Researcher: Which surface does this minibinder cover on its target, a polyketide cyclase/dehydrase from Actinomycetes?

Target sequence: MYHMVQIVDVTVHSPADPARVYRLAADSATWPDWSPVLRYEREKAGDAHGVGEVRVFHNRGRRNPTREEVVELTPNRRVGYVLLSGLAIRGYRASIDLAPDSGGTRIRWHSSFEPKVRGTGWLYRWVLQLVITQYSKGLAARAAH

Starting binder sequence: MTKYEQLAQEGREPERYLKEMFGATVKLYPKADRKRDKREFKKYLKTFQKQVRKELRKQAKKEA

Folding the sequences together gives this model.
């Protein structure tokens, strides 16, 4: 029997230092520069540090935008967010974890969620693995410029 | 709209999102790599569709 909770967990390396990677990952407005996001809109501003920002991403080739809330920001270490709407899944929580690694940064982009329709989670996991891999590669490369 | 029709619509949403996400992502690949993942996705999607239909029929029976 399938477990309801699904995990996606991707690790890549960037030669850029953690502070450079963090500045891109934590700034929602930069995501169109390094990911498949085409447009960014701020639905709600975060606090003084950025926590609580609600962002709307219009993604390449996708009819529905995603709405996400930034729920955790640890400078140079972590960007945490949740999905509010835009996919047929529940409880999506993601973290972009950064650690120093051989003069650069280890980027670990991981998430968990449950499907809205029983038994559909495994294919969502497979597709999201591909999606998050491309996002992670884009972040790693952009930070190195 | 009947309960069955509502459940069927909810089942079609997951498939649409998956197709859109996969399609957009695979276009970021070199052309040679696209064929392999497209073939795998088509195969997986057939299994997924069977699973969704089975779950929707199961739910429709419980609510009848």
């Amino acid at each position: 029997m399938y477990h309801m909770v699904q995990i996606v967990d991707v690790t890549v390396h960037s030669p850029a230092d953690p502070a450079r990677v963090y500045r891109l990952a934590a700034d929602s407005a930069t995501w169109p520069d390094w990911s498949p996001v085409l447009r960014y809109e701020r639905e709600k501003a975060g606090d003084a540090h950025g926590v609580g920002e609600v962002r709307v991403f219009h993604n390449r080739g996708r009819r529905n935008p995603t709405r996400e809330e930034v729920v955790e920001l640890t400078p140079n270490r972590r960007v945490g967010y949740v999905l509010l709407s835009g996919l047929a899944i529940r409880g999506y929580r993601a973290s972009i974890d950064l650690a120093p690694d051989s003069g650069g940064t280890r980027i670990r982009w991981h998430s968990s969620f449950e499907p809205k329709v029983r038994g559909t989670g495994w294919l969502y996991r497979w597709v999201l693995q591909l999606v998050i891999t491309q996002y992670s590669k884009g972040l790693a490369a952009r930070a190195a410029h | 709209m009947t309960k069955y029709e509502q459940l069927a619509q909810e089942g079609r949403e997951p498939e649409r999102y998956l197709k859109e996400m996969f399609g957009a992502t695979v276009k970021l690949y070199p052309k040679a790599d696209r064929k392999r993942d497209k073939r795998e996705f088509k195969k997986y999607l057939k299994t997924f569709q069977k699973q969704v239909r089975k779950e929707l029929r199961k739910q429709a029976k419980k609510e009848a």

Modeller: Its two helices cover a largely hydrophobic target helix, from Thr120 to Gln134, and neighbouring loops that carry Arg62, Arg63, Ala88 and Lys116. All structures and binding effects here are computed, with nothing measured.

Researcher: With the starting binder as the template, what do P14M and Y44G do together?

Modeller: They give a large predicted loss. In the template, Pro14 rests on target Ala88, and Tyr44 on target Trp122, Leu123 and Trp126. The candidate cannot be placed reliably, so its contacts offer no explanation, and the template stays.

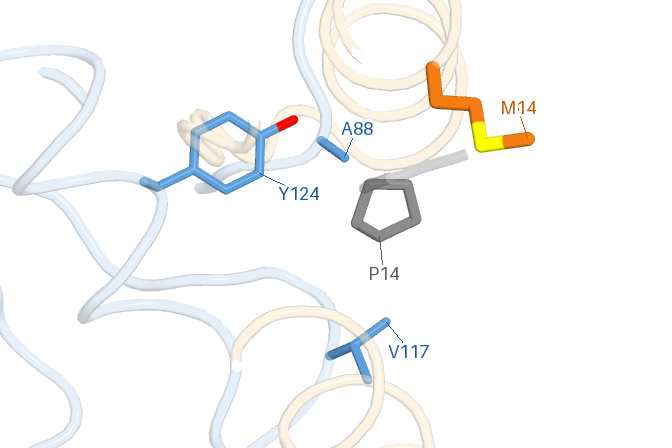
P14M is shown with target Ala88, Val117 and Tyr124, the old side chain gray, the new one orange and target residues blue. These views use one predicted model apiece and draw its polar contacts as dashes; the text goes by what most predictions agree on, which may be fewer bonds.

Researcher: What about Y17D with Y44G?

Modeller: Predicted affinity increases. Binder Tyr17 lies against target Asn64, Gly86, Leu87 and Ala88. Asp17 keeps the Leu87 contact, forms a salt bridge with target Arg62, and hydrogen-bonds to target Tyr124 and the Ala88 backbone. Binder Gly44 gives up most of the tyrosine's packing, while binder Leu7, Glu10 and Glu13 gain contacts with the target's Lys116–Val117 loop. A carboxylate plausibly suits the charge and donors around position 17, though this pair cannot apportion credit. Both substitutions enter the template.

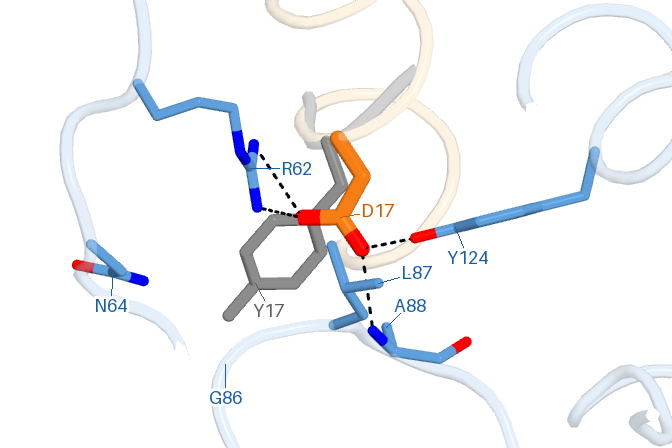
Y17D is shown with target Arg62, Asn64, Leu87, Ala88 and Tyr124.

Researcher: How do A24V and L45E fare?

Modeller: The predicted effect is strongly negative, and neither is kept. Binder Ala24 only grazes target Arg60 and Gly61, as binder Leu45 does target Leu123. No dependable arrangement emerges for the candidate. Crowding by valine or a charge near hydrophobic residues could be responsible, but such faint contacts cannot settle it.

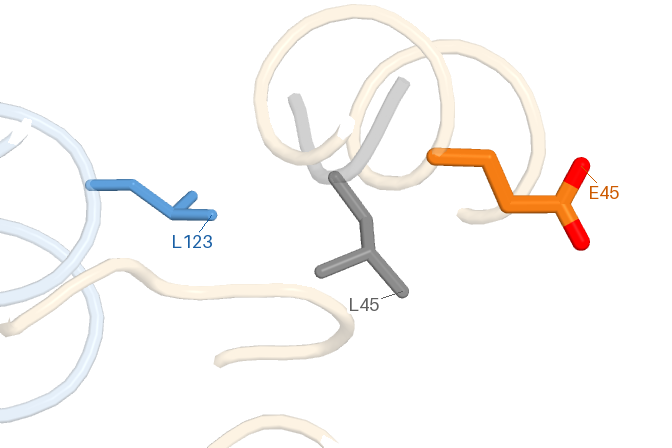
L45E is shown beside target Leu123.

Researcher: And D17V with E20W?

Modeller: They are predicted to weaken binding greatly, so the template stands. Binder Asp17 and Glu20 both form salt bridges with target Arg62 and hydrogen bonds to the target backbone. Their replacements offer only packing, Val17 against target Arg62 and Val127, and Trp20 against target Arg60. Removing both acids probably leaves this basic loop poorly matched.

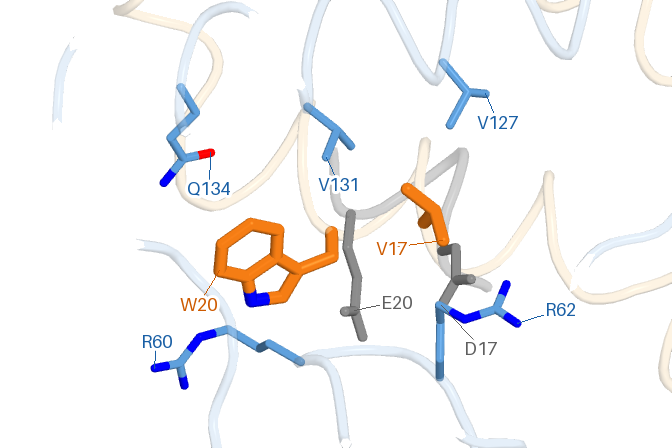
D17V and E20W are shown with target Arg60, Arg62 and Val127.

Researcher: What does P14M alone do on the current template?

Modeller: It is expected to enhance affinity, and it is carried forward. Binder Pro14 touches target Ala88 and Tyr124; Met14 keeps both and also reaches target Pro115, Lys116 and Val117, although binder Glu13 loses its salt bridge to Lys116. The long, flexible side chain appears to fill the space between the loops. This candidate differs from the earlier one with P14M and Y44G only at position 17, so with Met14 and Gly44 present, the predictions clearly prefer aspartate to tyrosine.

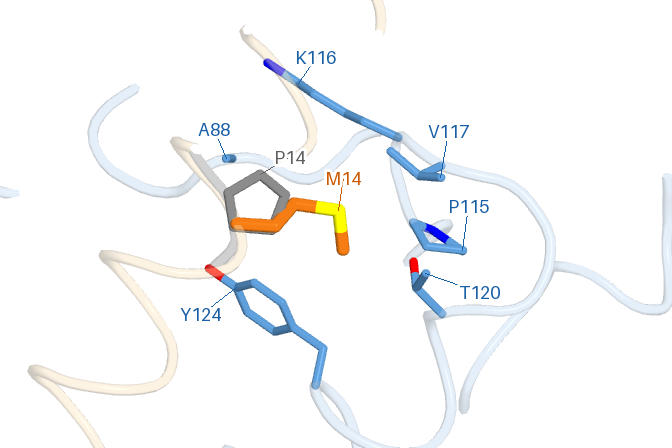
P14M is shown with target Ala88, Pro115, Lys116, Val117 and Tyr124.

Researcher: What happens with L28Q?

Modeller: Predicted affinity hardly moves, and the template keeps Leu28. Either side chain rests against target Gln134, while binder Thr25 loses contact with target Val131. This polar edge seems not to require a hydrophobic partner.

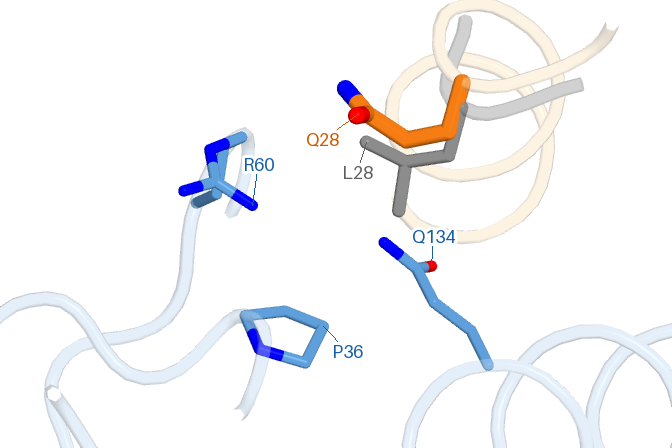
L28Q is shown with target Pro36, Arg60 and Gln134.

Researcher: And L45M?

Modeller: The predicted effect is neutral, so it is not adopted. Leucine and methionine, both hydrophobic, merely brush target Leu123. Binder Phe41 loses its contact with that residue at no evident cost.

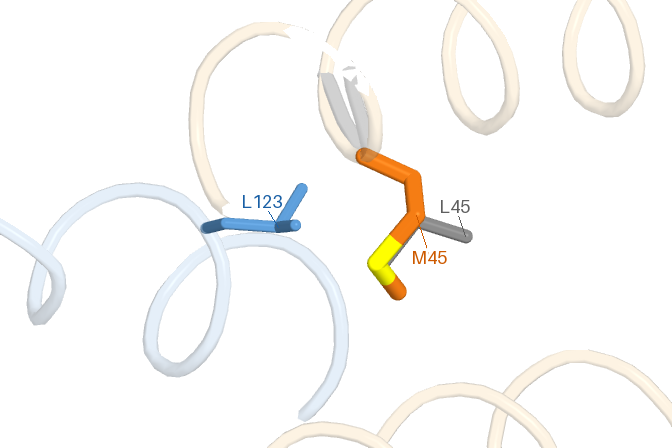
L45M is shown beside target Leu123.

Researcher: What comes of lengthening the acid with D17E?

Modeller: There is no clear predicted gain or loss, and Asp17 stays. Binder Glu17 lacks the salt bridge to target Arg62 but preserves the hydrogen bonds to target Tyr124 and the Ala88 backbone. Those bonds may therefore matter more than that particular salt bridge.

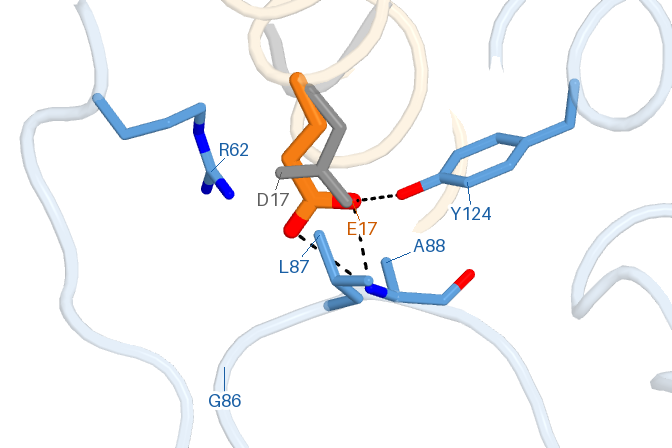
D17E is shown with target Arg62, Leu87, Ala88 and Tyr124.

Researcher: And shortening one with E10D?

Modeller: Expected affinity is about the same, and the template retains Glu10. Both acids lie against target Lys116, suggesting that their exact reach matters little.

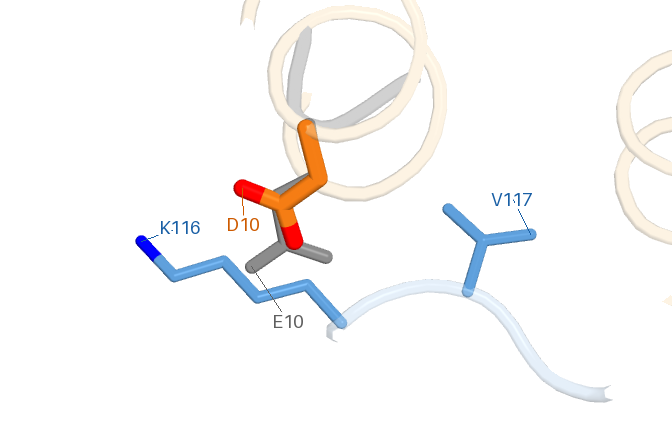
E10D is shown with target Lys116 and Val117.

Researcher: How does the candidate with E13K and F41W compare?

Modeller: It is predicted to bind much like the template, which stays. Binder position 13 has little contact with the target whichever charge it carries. Binder Trp41 covers target Leu123, Trp126 and Val127, just as Phe41 does, so the larger ring finds no new partner. Binder Glu10 gains a salt bridge to target Lys116, while binder Met21 loses touch with target Arg62.

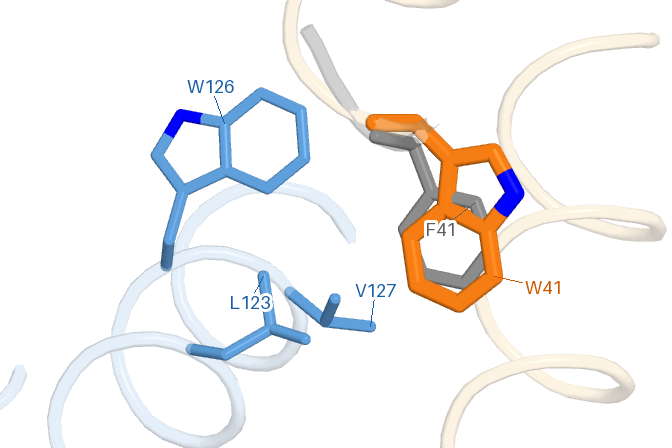
F41W is shown with target Leu123, Trp126 and Val127.

Researcher: What about L7Y with L45I?

Modeller: Predicted affinity decreases sharply, and both are dropped. Binder Leu7 sits against target Val117, and binder Leu45 skims target Leu123. The candidate's placement is too uncertain to describe new contacts. Tyrosine might be too bulky, or beta-branched isoleucine might disturb the binder's second helix, but neither cause is isolated.

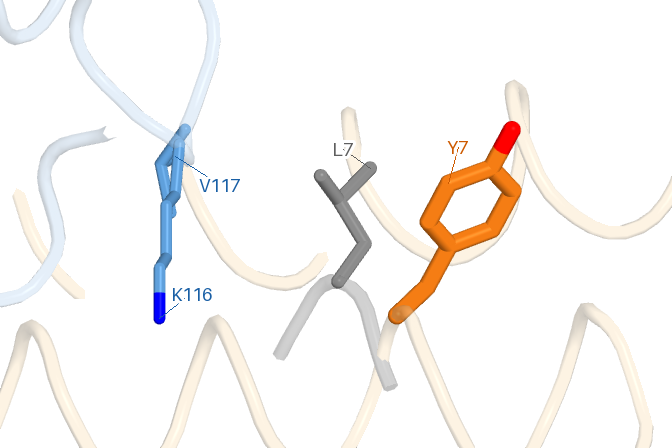
L7Y is shown with target Lys116 and Val117.

Researcher: What does M21D do?

Modeller: It leaves predicted binding roughly unchanged, so Met21 remains. The methionine contacts target Arg62, Tyr124, Val127, Leu128 and Val131. Binder Asp21 keeps only Arg62, forming a salt bridge as binder Glu20 loses its own, and binder Phe22 picks up target Val127. These new contacts may offset the lost packing.

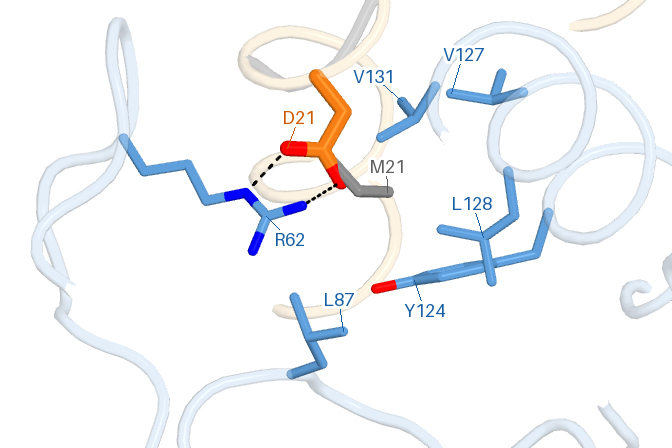
M21D is shown with target Arg62, Tyr124, Val127, Leu128 and Val131.

Researcher: And L18H?

Modeller: This substitution is expected to reduce affinity greatly, and the template keeps Leu18. The leucine nestles against target Leu123, Tyr124 and Val127, whereas histidine yields no trustworthy bound structure. Its polar ring is probably a poor fit for this hydrophobic patch.

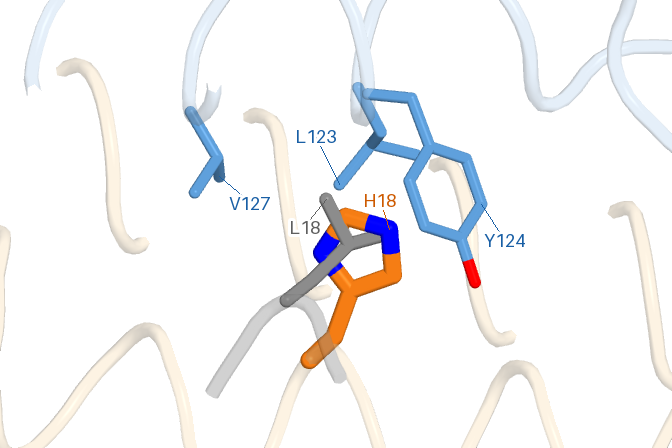
L18H is shown with target Leu123, Tyr124 and Val127.

Researcher: What follows from D37L with G44L?

Modeller: Little changes in predicted affinity, and neither is retained. Binder Leu37 adds target Leu130 to the Trp126 contact that Asp37 makes. Binder Leu44 covers target Trp122, Leu123 and Trp126, where glycine offers almost nothing. Binder Tyr29 gains contacts too, while binder Thr25 and Phe41 lose some. The contacts do not explain why the extra packing brings no benefit.

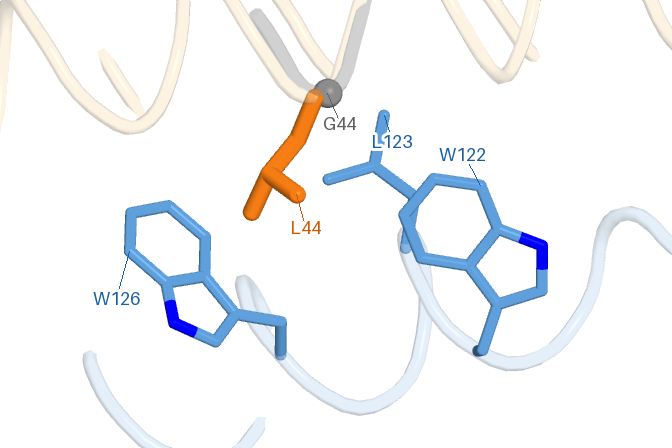
G44L is shown with target Trp122, Leu123 and Trp126.

Researcher: How about E40Q?

Modeller: Its predicted effect is negligible, leaving the template as it is. Binder Glu40 and Gln40 both lean on target Trp126, so the contact apparently does not need a charge.

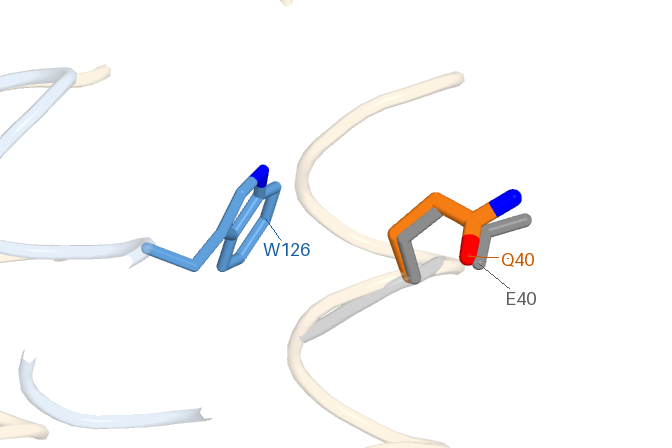
E40Q is shown beside target Trp126.

Researcher: And R16W with E40I?

Modeller: Predicted affinity holds about level, and neither is carried forward. Binder Arg16 sits near the like charge of target Arg63. Trp16 packs against that arginine instead, and binder Glu20 gains a salt bridge to it. Binder Ile40 preserves glutamate's contact with target Trp126. The apparent repulsion may cost little, although paired substitutions can mask each other.

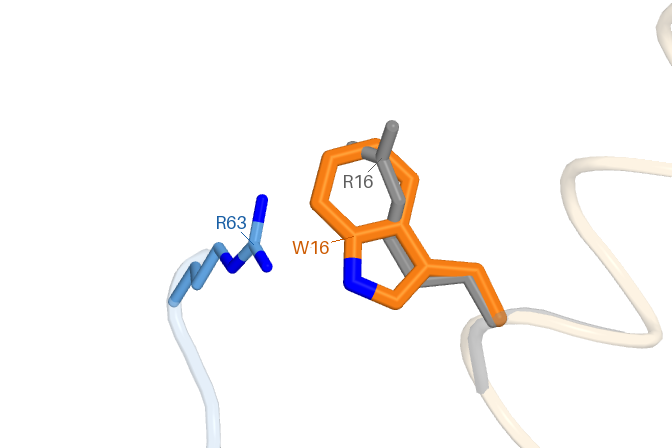
R16W is shown beside target Arg63.

Researcher: Which design is best overall?

Modeller: The template carrying P14M, Y17D and Y44G, with a large predicted gain over the start and a confidently modelled interface.

Its sequence: MTKYEQLAQEGREMERDLKEMFGATVKLYPKADRKRDKREFKKGLKTFQKQVRKELRKQAKKEA

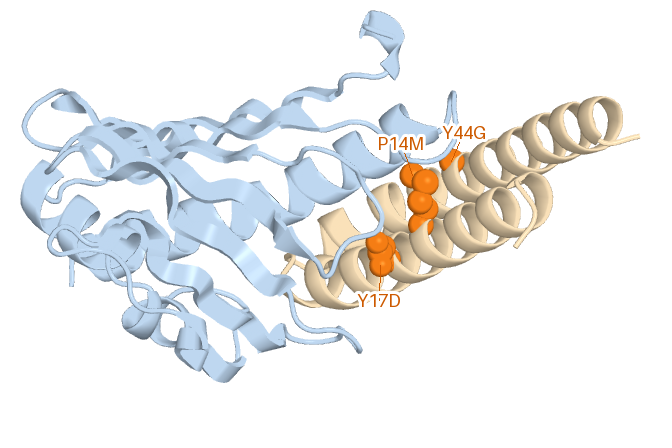
The whole complex is shown with the target pale blue, the binder pale orange, and P14M, Y17D and Y44G as orange spheres.

Researcher: What does this target want from a binder?

Modeller: The predictions favor a hydrophobic face against the target helix and acids toward the Arg62 and Ala88 loops. On the binder, that means leucine at 18, methionine at 14, and an acid at 17 that hydrogen-bonds to target Tyr124 and the Ala88 backbone. Binder Glu20 meets target Arg62, while aromatic residues at binder positions 22, 41 and 48 cover the helix.

Binder positions 10, 13, 16, 21, 28, 37 and 40 tolerate the substitutions described, and position 44 needs no large side chain once Asp17 is present. The predictions argue against histidine at 18, tyrosine at 17 alongside Met14 and Gly44, and making both 17 and 20 hydrophobic. They also disfavor A24V with L45E and L7Y with L45I, so a position with little target contact should not be assumed free to change.